# Changing a minibinder against the AP complex sigma subunit

The starting design was a 63-residue minibinder directed at a eukaryotic AP complex sigma subunit. All structures and outcomes here were computed, with no measurements behind them.

Target: MIRAILIFNNHGKPRLSKFYEHYSEDTEQQIIRETFHLVSKRDENVCNFLEGGMLIGGSDYKLIYRHYATLYFVFCVDSSESELGILDLIQVFVETLDKCFENVCELDLIFHVDKVHNILAEMVMGGMVLETNMNEIIMQVDAQNKMEKSETLLFHRPNTSPKSATIESLTSSKFDMQ

Starting design: PVEITEEEEEMYEMYIELYRLFKRIRRSGDPGNPIFAKRLDKLLLKFADRNYEKFREYIRRRR

Structure prediction before any mutation:
Amino acid sequence: MIRAILIFNNHGKPRLSKFYEHYSEDTEQQIIRETFHLVSKRDENVCNFLEGGMLIGGSDYKLIYRHYATLYFVFCVDSSESELGILDLIQVFVETLDKCFENVCELDLIFHVDKVHNILAEMVMGGMVLETNMNEIIMQVDAQNKMEKSETLLFHRPNTSPKSATIESLTSSKFDMQ
Amino acid sequence: PVEITEEEEEMYEMYIELYRLFKRIRRSGDPGNPIFAKRLDKLLLKFADRNYEKFREYIRRRR
């Protein structure tokens, strides 16, 4: 099961934290700091996983992560999760963010953290992976948005034109202005 | 509860408008402003980090 999901930048500033276990607020902040120190000290050419820190699981948990330009995406998981499976899940999550925010950047996570949590909730519930298909995730997020609008909105939606779905590649530059 | 002054609210509204303009540039993909866009991105991130908790609370209340 997934025990926590953490996003922070190259300076350790948090952008999102989701804990699937109960911790005090002070302990959550200490776990975030510990996790940043553990992942940020590794050579970028070394493997994308390591044992959990003193505050989150130790040897019973793994920290599985990807580094995308300015952001670290870290999943803390137990032994029931495959490393390659979680690495693929991180990639799907970033691809979904990029589709939803149309050329995603770090500021999108700051300004729209609730939407990021909604996307994550369609992928993971209570630490269990629910969905790994990007199109299904987007469809469920769009269905949730329509339900919220139908409860509060009486006006027609603006005309929408289809955009090209061509994606050249998802690279470490997704959260950079290169 | 976090106290947010009227002066801070005006500053946060200007910051939100700057973010909207930045996203318009980013979505356009116009290569004519890559240096400007990169500098603006860094400045907007610096601003967000100065008062992160207050700004996040303002965004939450604004919705």

The binder rested two helices against the target. From helix 1, Y15, I16, Y19 and F22 covered a hydrophobic patch around target L107 and F111, while K23, R26 and R27 reached the loop around target E102 and N103. From helix 2, L44, L45, A48, F55 and I59 lay along target L107, I110 and F111, and D49 paired with target R15.

Each trial changed the best design so far, called the parent.

## Trial 1: Y19K

Y19K lowered the predicted affinity. In helix 1, Y19 had packed against target L107, F111 and H112 and hydrogen-bonded to D108 and H112. The variant could not be placed reliably. Although lysine might pair with target D108, it probably could not replace the ring's packing.

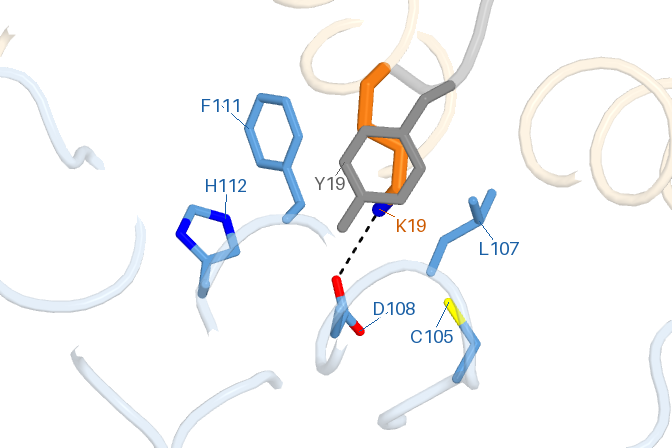
Y19K near target C105, L107, D108, F111 and H112, with the old side chain gray, the new one orange and target residues blue. In every panel, a dashed line is a polar contact in that particular model; only those that persist from model to model count as bonds in the text.

## Trial 2: I16A+A48P

Versus the parent, I16A+A48P was probably the weaker binder. I16 in helix 1 had touched target F111, and A48 in helix 2 had touched target I110. No dependable pose emerged. Alanine removes hydrophobic surface and proline disrupts helices, so either change could have been responsible.

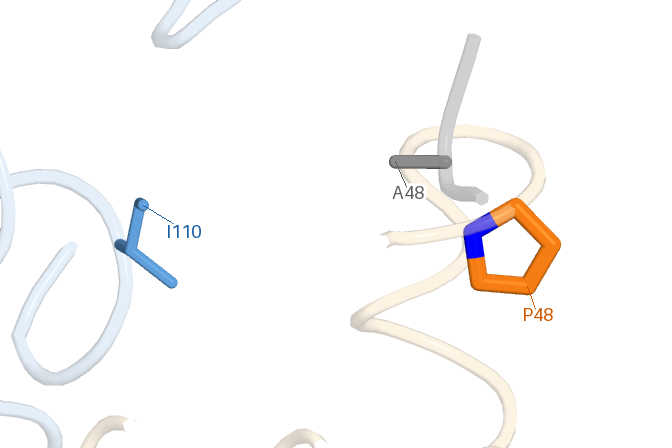
A48P beside target I110.

## Trial 3: D49A

Against the target, D49A was predicted to perform worse than the parent. D49 had rested against target K13 and formed a salt bridge with R15. Alanine offers that basic patch no charge, which may explain why the variant's placement became uncertain.

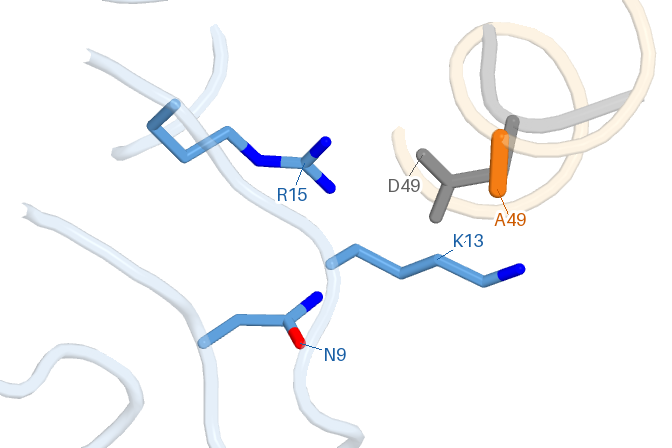
D49A overlaid on the parent's pose, near target N9, K13 and R15.

## Trial 4: R26E+I59T

The modelled interaction lost strength with R26E+I59T. R26 had hydrogen-bonded to target N103 and the V104 backbone, while I59 had packed against target F111. The variant had no clear pose. Glutamate cannot donate arginine's hydrogen bonds and threonine is less hydrophobic than isoleucine, but their effects were not separated.

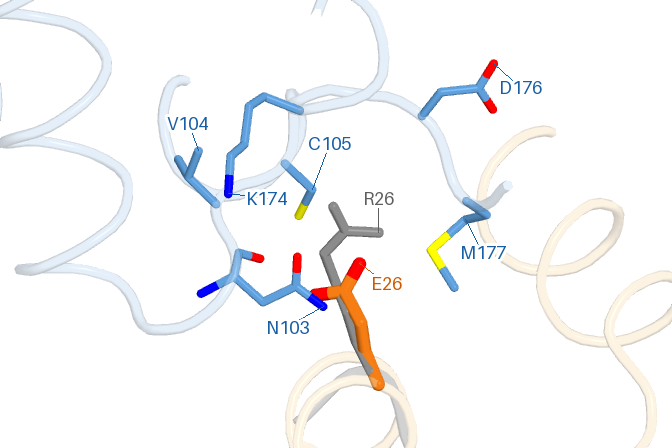
R26E overlaid on the parent's pose, near target N103, V104, C105 and M177.

## Trial 5: D49N+R63Q

Predicted affinity fell with D49N+R63Q. The first change removed the charge facing target R15, and the second replaced the binder's last residue, which had only grazed target D114. The lost salt bridge seemed the likelier cause, though there was no reliable pose to inspect.

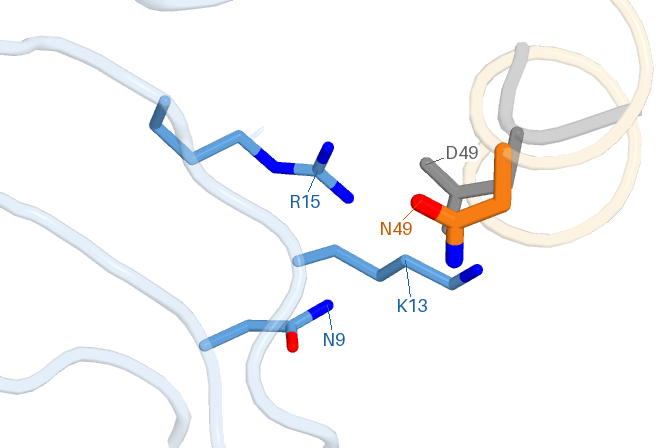
D49N overlaid on the parent's pose, near target N9, K13 and R15.

## Trial 6: Y19H+R27N

Y19H+R27N was expected to bind about as well as the parent, which was retained. H19 still packed against target L107 and F111 and hydrogen-bonded to D108, suggesting that another polar ring could serve here. N27 exchanged the salt bridge with target E102 for hydrogen bonds to that residue's backbone and to N103.

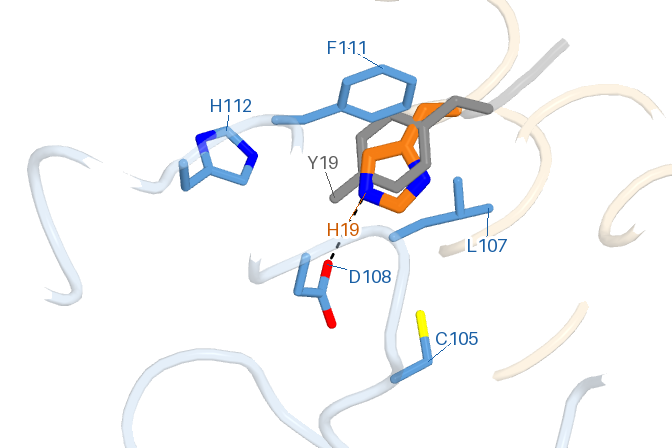
Y19H among target L107, D108, F111 and H112.

## Trial 7: D49N

D49N alone performed worse than the parent in the predictions, and gave no trustworthy pose. Asparagine has nearly the shape of aspartate but no charge. Together with D49A, this suggested that target R15 needed a negative partner.

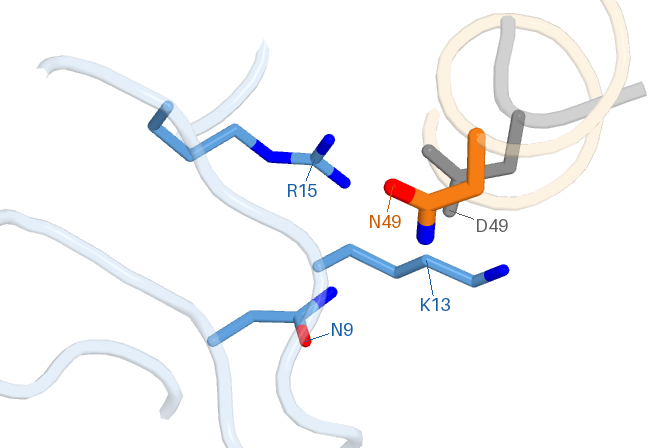
D49N superimposed on the parent's pose beside target N9, K13 and R15.

## Trial 8: Y19I+I59E

The computed interaction weakened with Y19I+I59E, and the binder's position was left unresolved. Isoleucine lacked the ring and hydroxyl that Y19 had presented to target D108 and H112, while glutamate put a charge where I59 had met target F111. Either could have hurt.

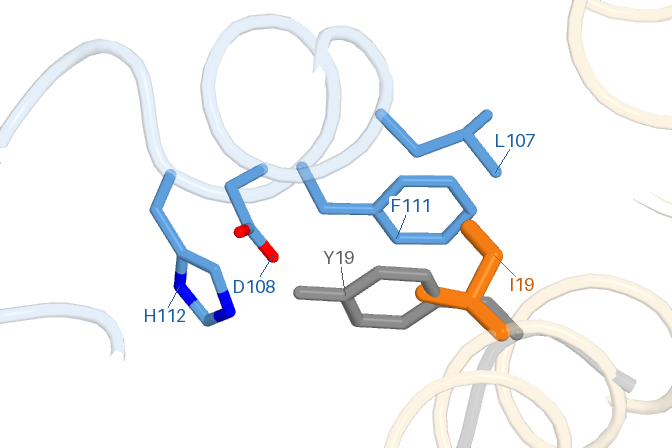
Y19I overlaid on the parent's pose, near target L107, D108, F111 and H112.

## Trial 9: R27I

R27I reduced the predicted affinity. R27 had formed a salt bridge with target E102, and the variant found no convincing pose. Unlike the asparagine of trial 6, isoleucine cannot hydrogen-bond through its side chain, so this site probably preferred a polar residue.

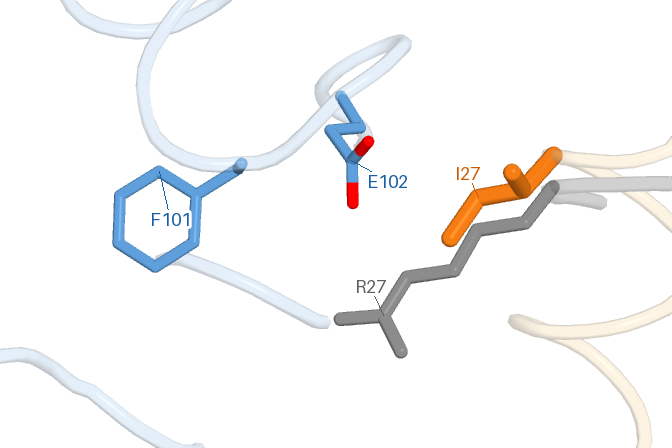
R27I beside target F101 and E102.

## Trial 10: L44I+R63Q

L44I+R63Q was predicted to be a far stronger binder, and it became the parent. In helix 2, L44 had packed against target L107, whereas I44 reached F111 as well. Binder Y15 lost its packing with F111, and Q63, like R63, only brushed target D114. Isoleucine's branching may have fitted the hydrophobic patch better, although neither change was tested alone.

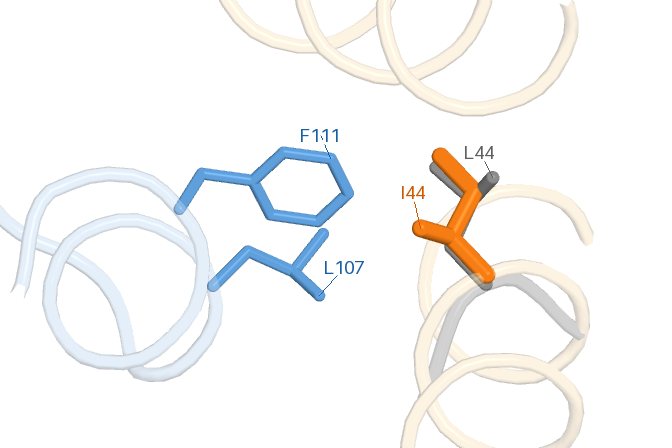
L44I near target L107 and F111, with the old binder overlaid on the new pose.

## Trial 11: L45M+F55T

L45M+F55T performed on a par with the parent in the predictions and was not kept. M45 added target I110 to its contacts with E106 and L107. T55 gave up phenylalanine's packing against target I110 and F111. These two helix 2 changes may have offset each other.

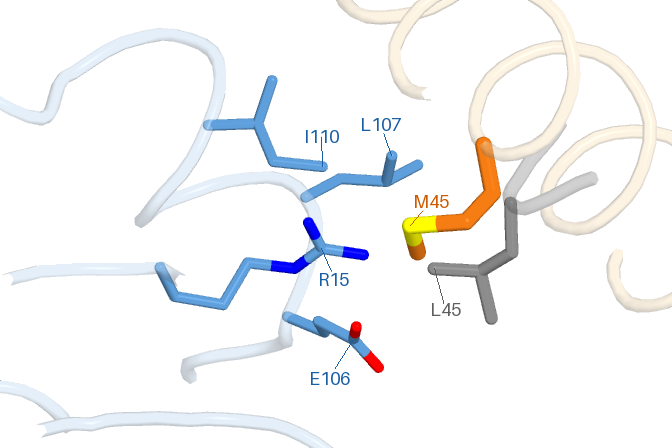
L45M among target R15, E106, L107 and I110.

## Trial 12: I44W

With I44W, the modelled interaction was far weaker than the parent's. I44 had fitted against target L107 and F111, but the variant could not be positioned with confidence. Since leucine and isoleucine had both been accommodated, tryptophan was probably too bulky.

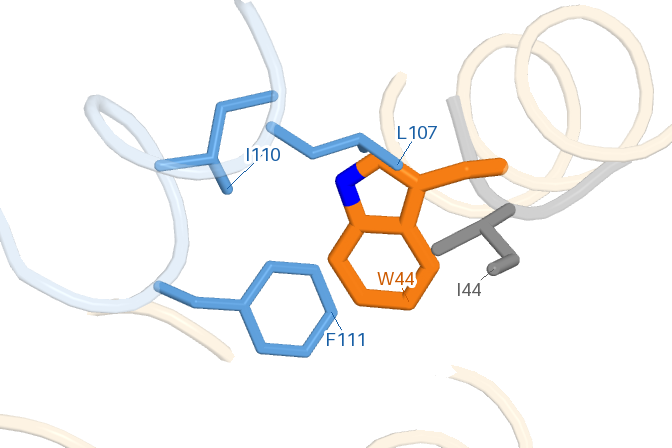
I44W overlaid on the parent's pose, near target L107, I110 and F111.

## Trial 13: R56Q

R56Q raised the predicted affinity and was carried forward into the parent. In helix 2, R56 had leaned against target V113, whereas Q56 hydrogen-bonded to the backbone of target I110. The shorter, neutral amide apparently suited this polar foothold beside the hydrophobic patch.

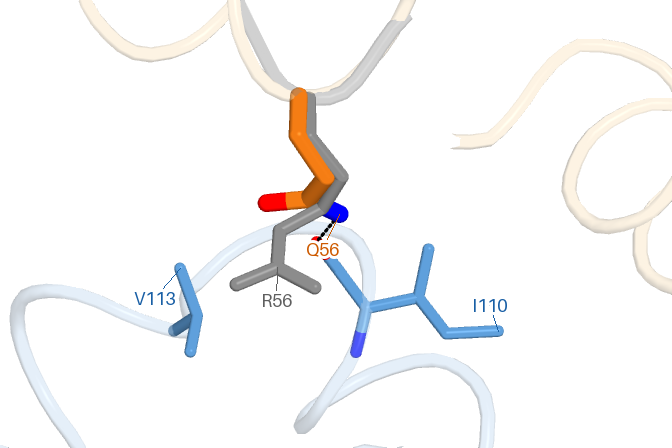
R56Q near target I110 and V113, with the old binder overlaid on the new pose.

## Trial 14: R26E+I59F

Versus the parent, R26E+I59F was expected to bind far more weakly. E26 lost arginine's hydrogen bonds to target N103, V104 and D176 and made no lasting contact. The binder shifted, and position 59, formerly skimming target I110 and F111, now met target V129 through T132. Both trials containing R26E had fared poorly, but neither isolated it.

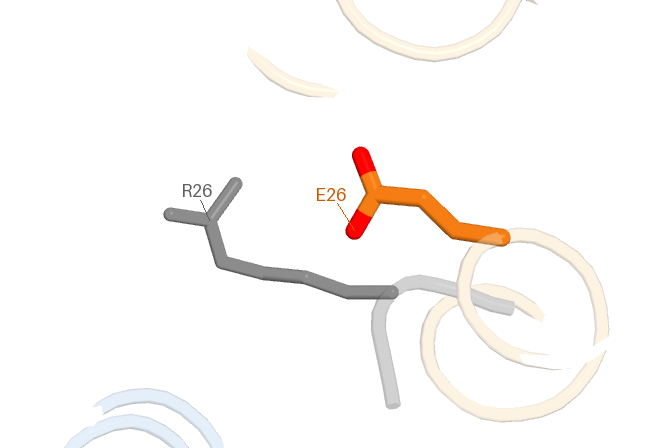
R26E, with the old binder overlaid on the new pose.

## Trial 15: Y15H

Y15H was predicted to perform about as well as the parent and was not adopted. Both rings made only glancing contact with target F111, suggesting that this helix 1 position contributed little.

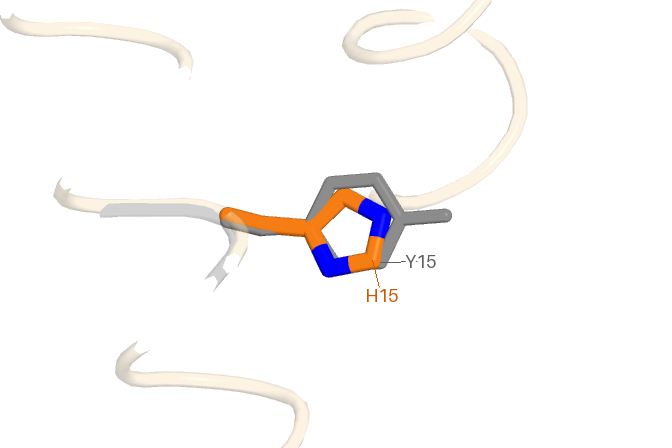
Y15H on the binder.

## Trial 16: D41N+K46F

The computed interaction kept its strength with D41N+K46F, so the parent stayed. D41 had hardly reached target L107 and M177, whereas N41 packed against both and hydrogen-bonded to the M177 backbone. Position 46, also in helix 2, made no consistent contact in either form. Binder R26 and K38 lost contacts, perhaps cancelling the gain.

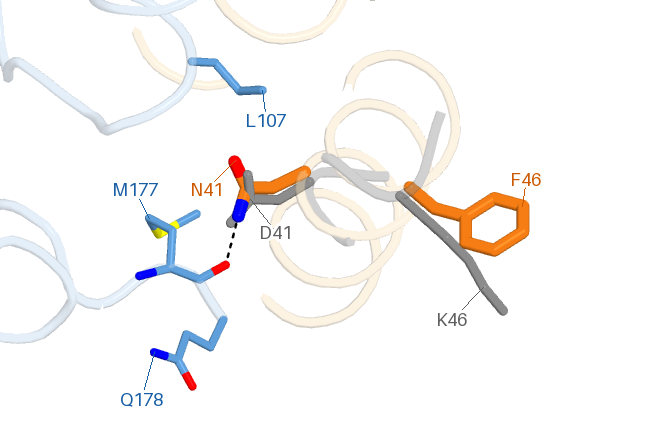
D41N+K46F with target L107, M177 and Q178.

## Trial 17: A48G

A48G sharply lowered the predicted affinity. The methyl group of A48 had packed against target I110, and glycine lost that contact. Glycine's flexibility may also have destabilized helix 2.

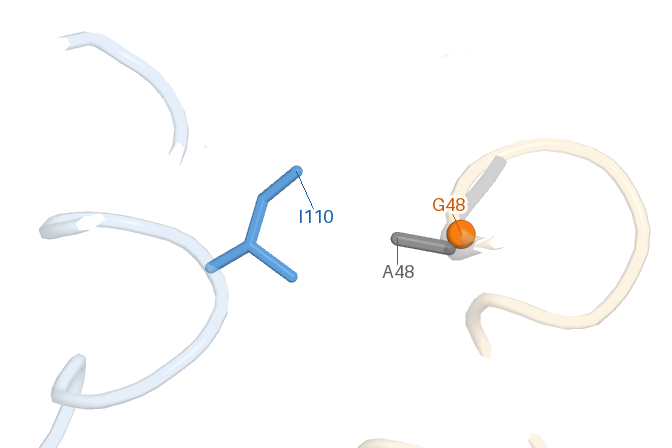
A48G beside target I110.

## The final design: L44I+R56Q+R63Q

The best design came from trial 13 and was predicted to bind far better than the starting design, with a confidently modelled interface.

Final design: PVEITEEEEEMYEMYIELYRLFKRIRRSGDPGNPIFAKRLDKLILKFADRNYEKFQEYIRRRQ

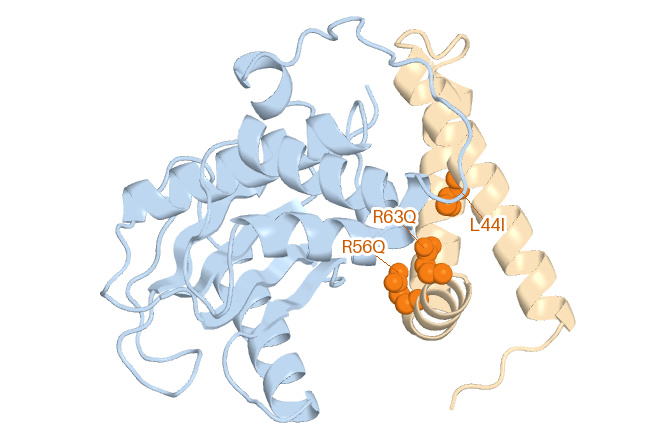
The final complex, with the target pale blue, the binder pale orange and the side chains of L44I+R56Q+R63Q as orange spheres.

## What this target wants from a binder

The predictions favored closely fitted hydrophobic side chains against target L107, I110 and F111, notably isoleucine at binder position 44 and alanine at 48, accompanied by I16, F22, L45 and F55. At binder position 19, they favored a ring that could also hydrogen-bond to target D108, which formed a salt bridge with binder K23.

Around this core, they favored polar partners: aspartate at 49 for target R15, glutamine at 56 for the target I110 backbone, a hydrogen-bond donor at 27 for target E102, and probably arginine at 26 for the target loop around N103.

They argued against a bulky ring at binder position 44, glycine and probably proline at 48, lysine at 19, isoleucine at 27, and removing the negative charge at 49.